The target is a UPF0033 domain-containing protein.

Target sequence: MTGPQHPEAPGLTVDGAGLLCVTLLLRLRAAVADAPAGTLVHVRATDPAAPLDLPAWCHLTGHRYLGEVDEETYALRLAADPNPTRADAPWHRADG

Starting minibinder sequence: MSLEEFVRKLEKAKPKELVEIVREFIDENADDPEAVEKGMAIHMLFHLNGKEKGLKEALKKDPNDEDAKELLKDVMEEKAMVLELLKNN

In silico complex, binder last:
Amino acid sequence: MTGPQHPEAPGLTVDGAGLLCVTLLLRLRAAVADAPAGTLVHVRATDPAAPLDLPAWCHLTGHRYLGEVDEETYALRLAADPNPTRADAPWHRADG
Amino acid sequence: MSLEEFVRKLEKAKPKELVEIVREFIDENADDPEAVEKGMAIHMLFHLNGKEKGLKEALKKDPNDEDAKELLKDVMEEKAMVLELLKNN
Repeated sequence: MTGPQHPEAPGLTVDGAGLLCVTLLLRLRAAVADAPAGTLVHVRATDPAAPLDLPAWCHLTGHRYLGEVDEETYALRLAADPNPTRADAPWHRADG
Repeated sequence: MSLEEFVRKLEKAKPKELVEIVREFIDENADDPEAVEKGMAIHMLFHLNGKEKGLKEALKKDPNDEDAKELLKDVMEEKAMVLELLKNN
């Protein structure tokens, strides 16, 4: 009962099911804070805004957004030198 | 597209149109991280305002809906975080 070869298994999975947009990004930010560069991350997210918020967050941080890998599951790959974001506003770079 | 144009498009948009409007704004302003940050905040605020409206309507019909009360509280907390950032124009 095995299908085609499965894609790369994630090094980190973030369960954001049921979370609103800000809380989802806060959870994601915290989960990846100590993870190594190059880690494949799968994010489960049920908020309809997730397919907007996740690529935009990746854009601001420098992480590579890989797209939807399954229903309600999105993938990204951690950058080597990401731009930090604020703990009280995860969609905003921490410039100062 | 300017921030004012972006807001105006969002105000007129049907829910299914929001994704493309936000994507277009972010793509057009990709080299301006401050514009992207503001665009995300404005998008989040519109999304949360919609949830707030729907939950308030639901609570008018059933004032004892505890799940809706708790979700509305969460929505209002997230709105406060977003509005605080936007005050720093």

All structures and outcomes here are computed, not measured, and come from evaluating the interface of each predicted complex.

## Design 1: Glu37→Lys

Binder Glu37, in helix 3, rests against target Leu60, His92 and Arg93, forming a salt bridge with Arg93 and a hydrogen bond to its backbone. Mutation to lysine is predicted to weaken binding relative to the parent sequence, meaning the best design so far, here the starting one. The model cannot place this binder reliably, so its contacts are unknown. A likely cause is that lysine puts a positive charge beside the arginine.

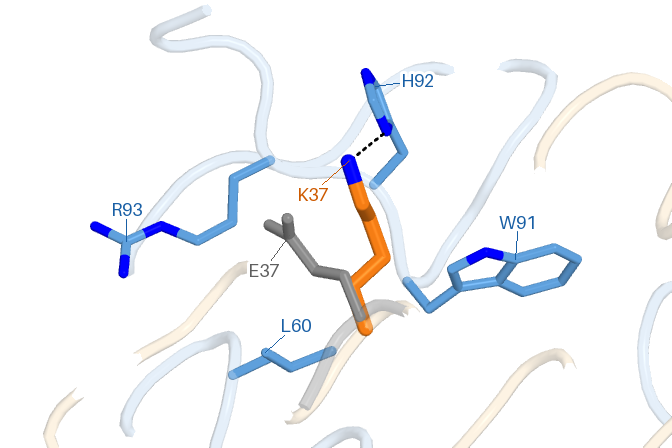
Glu37→Lys with target Leu60, Trp91, His92 and Arg93, showing the old side chain in gray, the new one in orange and target residues in blue. The close-ups each come from a single predicted structure, whose polar contacts are dashed; the description keeps to bonds found in a majority of the models.

## Design 2: Met44→His

Met44, further along binder helix 3, lies against target Cys21 and Trp91. With histidine in its place, the design underperforms in silico and is set aside. No dependable binding geometry emerges, but a rigid, polar ring probably suits these largely nonpolar neighbors less well than methionine does.

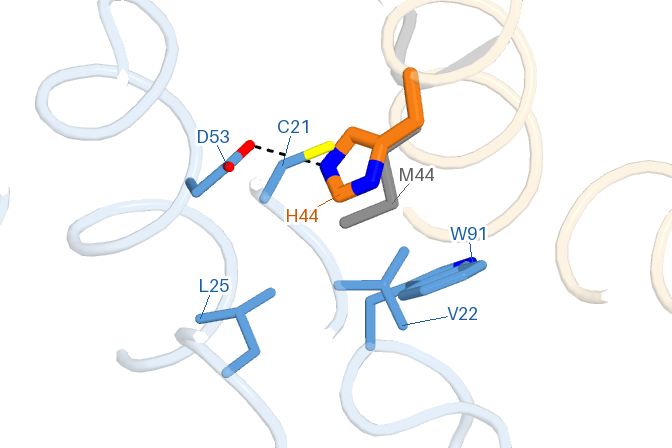
Met44→His with target Cys21, Val22, Leu25, Asp53 and Trp91.

## Design 3: Glu78→Lys

In binder helix 4, Glu78 touches target Leu20 and Val22, and hydrogen bonds to the Thr23 side chain and the backbone of both Val22 and Thr23. The lysine design ranks worse, leaving the parent sequence unchanged. Its placement on the target is uncertain. Glutamate can accept hydrogen bonds from backbone amides and a lysine side chain cannot, which may explain the loss.

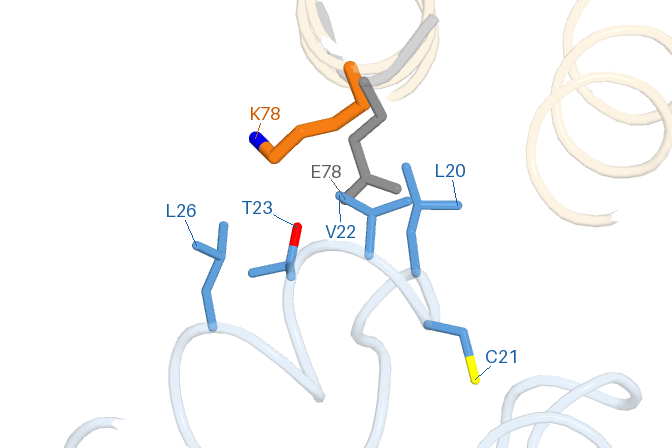
Glu78→Lys with target Leu20, Cys21, Val22, Thr23 and Leu26.

## Design 4: Leu85→Tyr

Binder Leu85, late in helix 4, sits against target Trp91 and His92. Tyrosine here is expected to enhance affinity greatly, and the mutation enters the parent sequence. The new side chain meets the same target residues, so the gain may come from how it meets them: a broad aromatic ring plausibly fits tryptophan and histidine better than a branched aliphatic group.

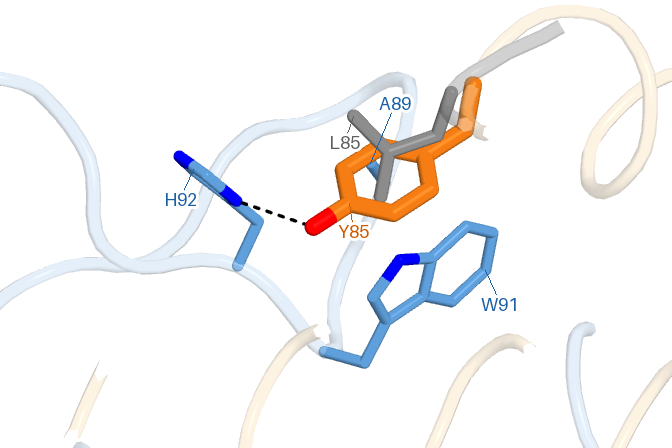
Leu85→Tyr with target Ala89, Trp91 and His92.

## Design 5: His47→Ala

His47 of binder helix 3 hydrogen bonds to target Asp47 and also touches target Ala49. Trimming it to alanine leaves predicted binding about the same, and the parent sequence keeps histidine. Alanine makes no lasting contact with the target. Elsewhere, binder Glu37 gains a hydrogen bond to target His92, while binder Val36 loses target His59. Either the histidine contributes little or other adjustments offset its removal.

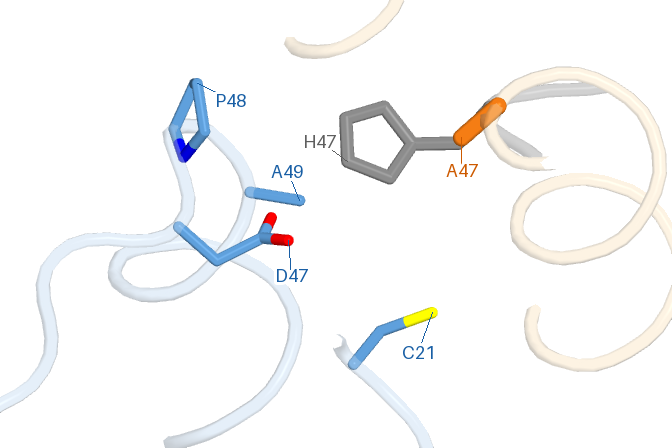
Binder His47→Ala with target Cys21, Asp47, Pro48 and Ala49.

## Design 6: Leu48→Pro

Binder Leu48, within helix 3, contacts target Cys21. Proline at this position ranks far worse and is not kept. It has no consistent target contact, although binder His47 now reaches Cys21. Proline lacks the amide hydrogen that a helix uses for its backbone hydrogen bonds, so strain in this central helix probably adds to the cost of removing leucine.

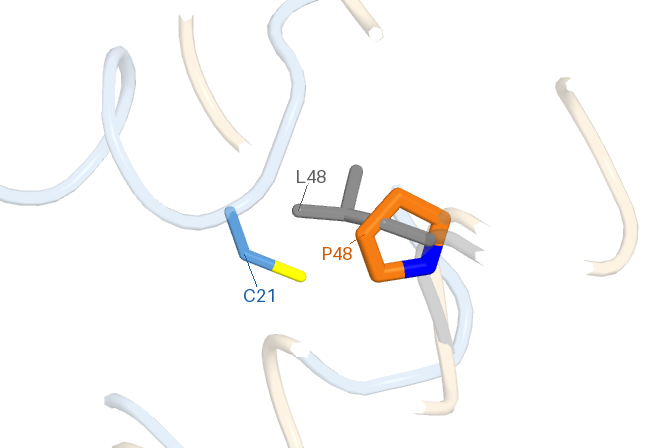
Binder Leu48→Pro with target Cys21.

## Design 7: Glu78→Leu

This mutation puts leucine where binder Glu78 touches target Leu20 and Val22 and hydrogen bonds to target Val22 and Thr23. It is expected to reduce affinity, so glutamate stays. Leucine keeps the nonpolar contacts but none of the hydrogen bonds. Other contacts shift, with binder Met81 gaining target Leu26 and binder Leu48 losing target Cys21, among others. Together with the lysine result, this suggests that the site needs a hydrogen bond acceptor.

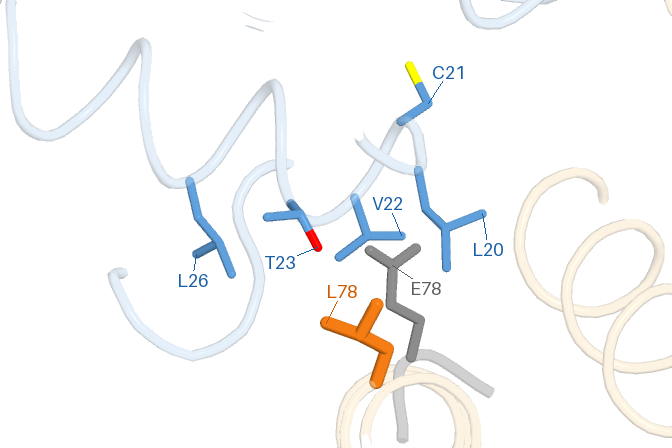
Glu78→Leu with target Leu20, Val22, Thr23 and Leu26.

## Design 8: Lys51→Gln

Lys51, in binder helix 3, leans on target Leu20. The glutamine design performs about as well as the parent sequence in silico and is not carried forward. Glutamine only grazes target Leu20 and Asp47, which suggests that the lysine contact carries little of the interface.

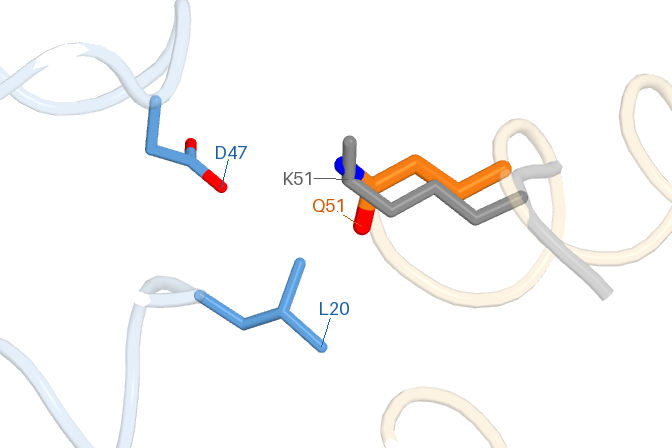
Lys51→Gln with target Leu20 and Asp47.

## Design 9: Glu78→Lys alongside Tyr85

Lysine again replaces binder Glu78, the hydrogen bond partner of target Val22 and Thr23, now in a parent sequence containing Tyr85. The design underperforms in silico and is dropped. This time the contacts can be read: lysine lies along target Val22, Thr23 and Leu26 without hydrogen bonding to them, and several contacts from binder helix 3 rearrange. As with leucine, touching this surface apparently does not make up for the missing bonds.

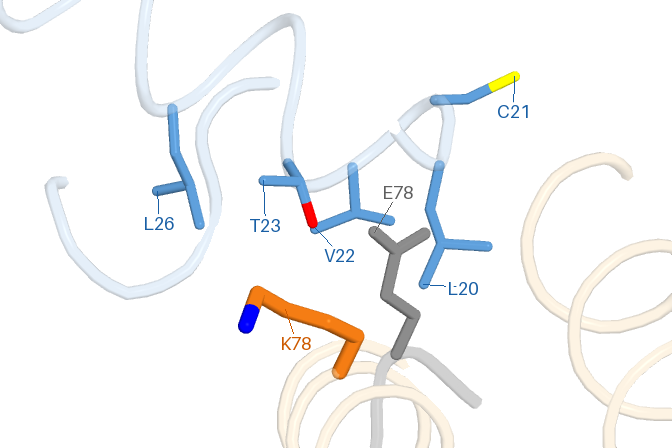
Glu78→Lys with target Leu20, Cys21, Val22, Thr23 and Leu26.

## Design 10: Met40→Asp

Binder Met40, in helix 3, nestles among target Asp53, Ala56 and Trp91. Aspartate is predicted to weaken binding sharply, and methionine is retained. The modelled complex is too uncertain to show new contacts. Burying a short, charged side chain beside alanine and tryptophan is likely to be costly, especially with the negative charge of Asp53 nearby.

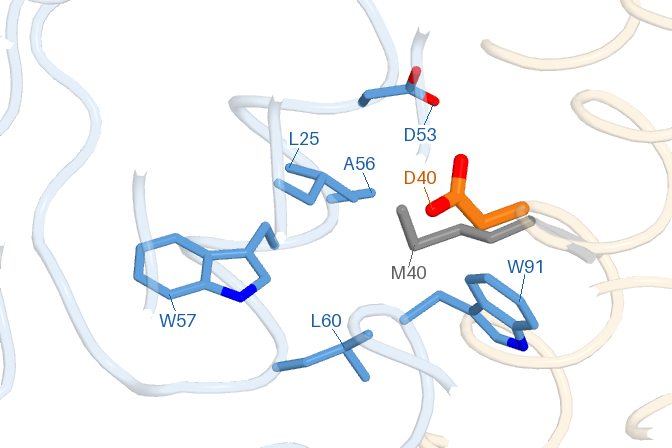
Met40→Asp with target Leu25, Asp53, Ala56, Trp57, Leu60 and Trp91.

## Design 11: Pro33→Leu

At the start of binder helix 3, Pro33 touches only target Arg93. The leucine design outperforms the parent sequence in silico and replaces it, so Leu33 and Tyr85 both go forward. Leucine keeps the Arg93 contact and also reaches target His59 and Leu60. The longer nonpolar side chain probably helps by covering a part of the target helix that proline cannot reach.

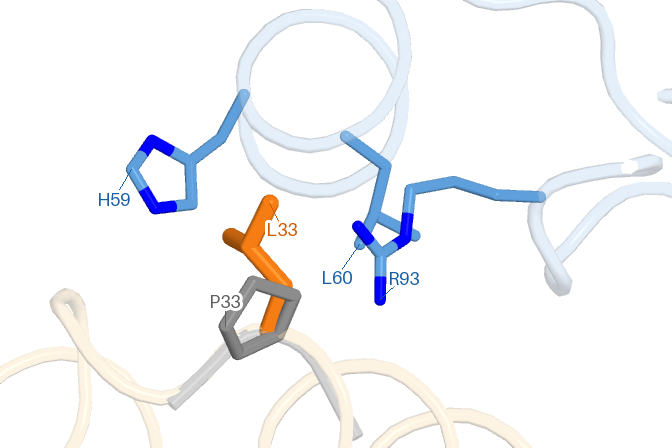
Pro33→Leu with target His59, Leu60 and Arg93.

## Design 12: Leu33→Arg

Binder Leu33 now spans target His59, Leu60 and Arg93. Changing it to arginine is expected to reduce affinity substantially, so leucine remains. Arginine contacts only Arg93, bringing two positive charges together. Binder Glu37 also loses its salt bridge to Arg93, and binder Tyr85 loses the contact with target Ala89 and hydrogen bond to target His92 that it has in the parent sequence. Charge repulsion may therefore unsettle the binder's hold on this whole target loop.

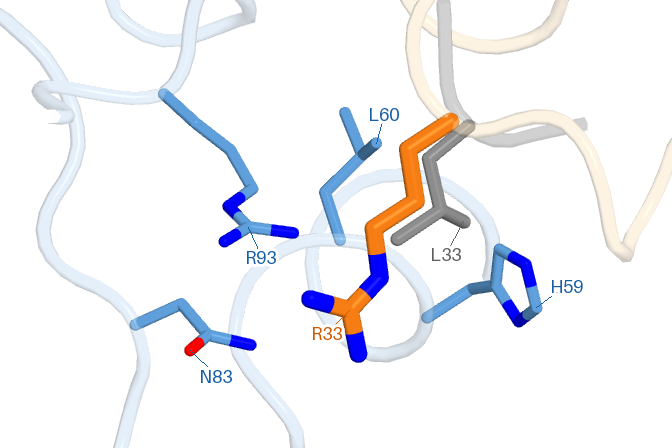
Leu33→Arg with target His59, Leu60, Asn83 and Arg93.

## Design 13: Ala30→Met

Ala30, in the binder loop before helix 3, hydrogen bonds through its backbone to target His59. With methionine, the ranking is essentially unchanged, and the parent sequence keeps alanine. The backbone bond persists and the new side chain rests on His59, while binder His43 loses contact with target Leu52. The gain and loss may cancel, or both may be minor.

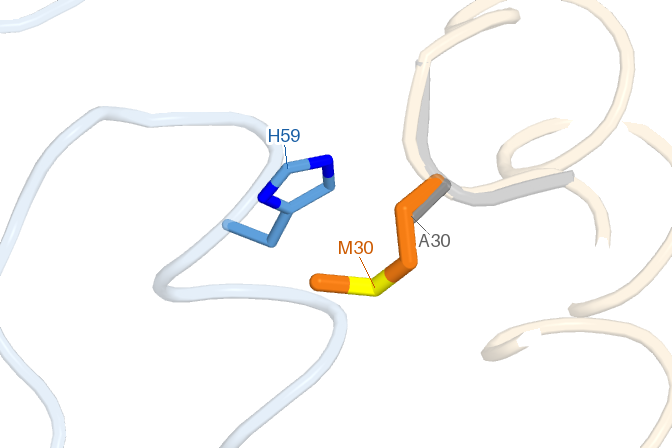
Ala30→Met with target His59.

## Design 14: Val22→Ser

The binder's own Val22, in helix 2, contacts target Leu52. Serine is predicted to strengthen binding markedly and joins Leu33 and Tyr85 in the parent sequence. It still touches Leu52, and binder Val19 gains a contact with target Ala49. A smaller side chain may let helix 2 settle more comfortably against the target, but these modest contact changes do not explain the size of the gain.

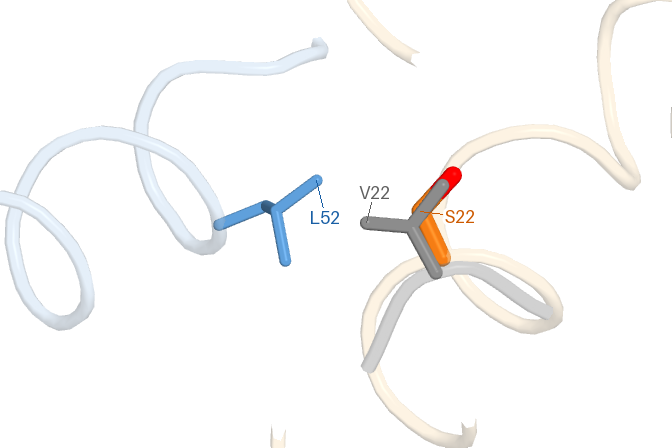
Binder Val22→Ser with target Leu52.

## Design 15: Ala41→Leu

Binder Ala41, in helix 3, faces target Trp91. Leucine ranks worse and is not adopted. It also touches Trp91, but the surrounding interface shifts. Binder Met44 loses target Cys21, binder Met81 loses target Asp88, and binder Ala30 trades its hydrogen bond to target His59 for simple contact. Binder Ile26 and Val36 meanwhile reach target Ala56. The extra bulk probably nudges the binder out of its preferred position.

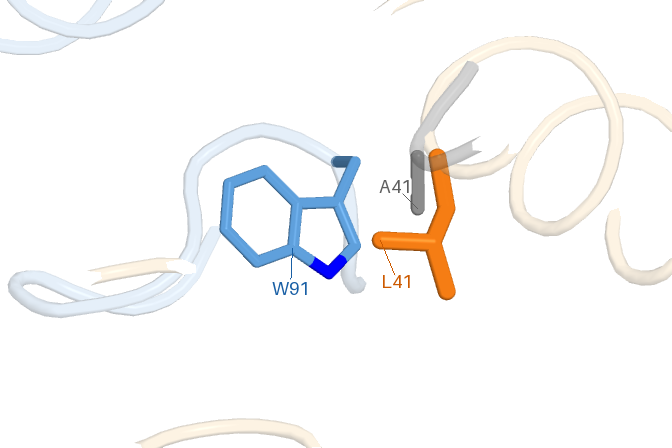
Ala41→Leu with target Trp91.

## Design 16: Met44→Ile

In the current parent sequence, binder Met44 touches target Cys21, Leu25 and Trp91. Isoleucine makes little difference to expected affinity, and methionine stays. The new residue contacts only Cys21, but binder Met40 now reaches target Leu25 and Trp57. Among other shifts, binder Arg23 and His47 lose their hydrogen bonds to the target. Set beside the histidine result, this suggests that nonpolar character matters more than exact shape here, perhaps because Met40 can compensate.

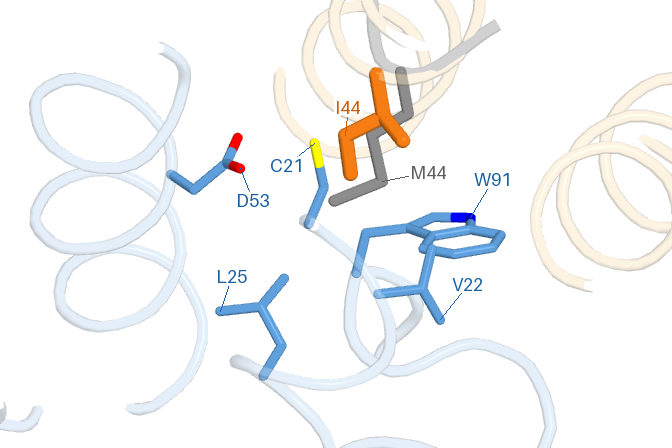
Met44→Ile with target Cys21, Val22, Leu25, Asp53 and Trp91.

## Design 17: Glu37→Arg

Binder Glu37 lies against target Leu60 and His92 and holds target Arg93 through a salt bridge and a hydrogen bond to its backbone. The arginine design underperforms by a wide margin in silico and is discarded. Arginine touches target Trp91 and His92 and hydrogen bonds to His92, but both links to Arg93 are gone. As with lysine, the likely problem is a positive charge where the target favors a negative one.

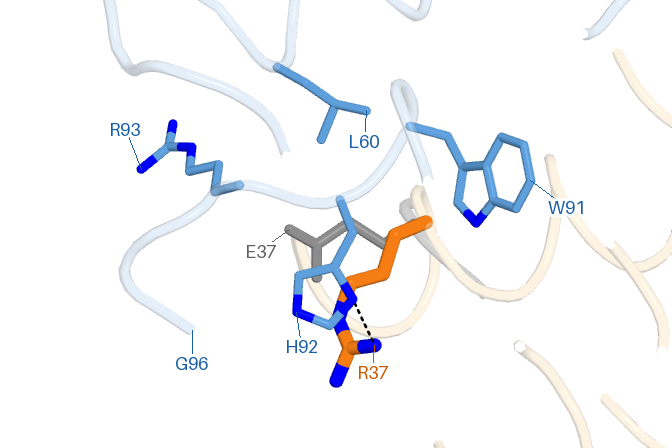
Glu37→Arg with target Leu60, Trp91, His92 and Arg93.

## Design 18: Val19→Ile

Val19, in binder helix 2, touches target Ala49. The isoleucine design ranks about level with the parent sequence, which keeps valine. Isoleucine holds the Ala49 contact and extends to target Pro48, but one extra carbon probably buries too little surface to matter.

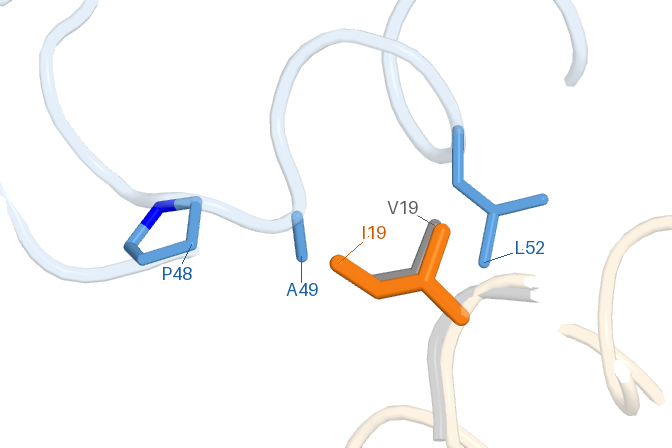
Val19→Ile with target Pro48, Ala49 and Leu52.

## What the predictions favor

The best design overall carries Val22→Ser, Pro33→Leu and Leu85→Tyr. It ranks far better than the starting sequence, and its interface is predicted with confidence.

Final sequence: MSLEEFVRKLEKAKPKELVEISREFIDENADDLEAVEKGMAIHMLFHLNGKEKGLKEALKKDPNDEDAKELLKDVMEEKAMVLEYLKNN

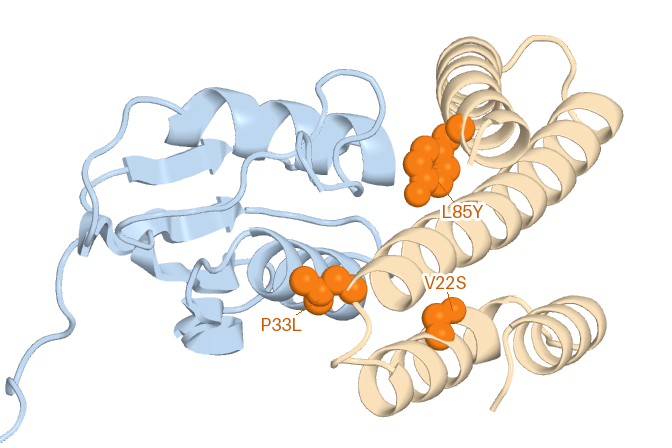
The final complex, with the target in pale blue, the binder in pale orange and side chains that differ from the start as orange spheres.

The predictions favor a binder that surrounds target Trp91 with well-fitted, largely nonpolar side chains: methionine at binder position 40, methionine or isoleucine at 44, a small alanine at 41 and an aromatic tyrosine at 85. Leucine at 33 extends the covered surface to target His59 and Leu60. At binder position 22, serine is preferred to valine beside target Leu52, though the reason is unclear.

Two binder glutamates appear to anchor this surface. Glu37 pairs with target Arg93, and Glu78 accepts hydrogen bonds from target Val22 and Thr23. Binder positions 19, 30, 47 and 51 look more permissive, although each is tested with only one substitution.

The predictions argue against positive charge at binder positions 33 and 37 near target Arg93, and against side chains at 78 that cannot accept hydrogen bonds. Along the nonpolar face of helix 3, they favor avoiding charged or polar replacements at 40 and 44, added bulk at 41 and proline at 48.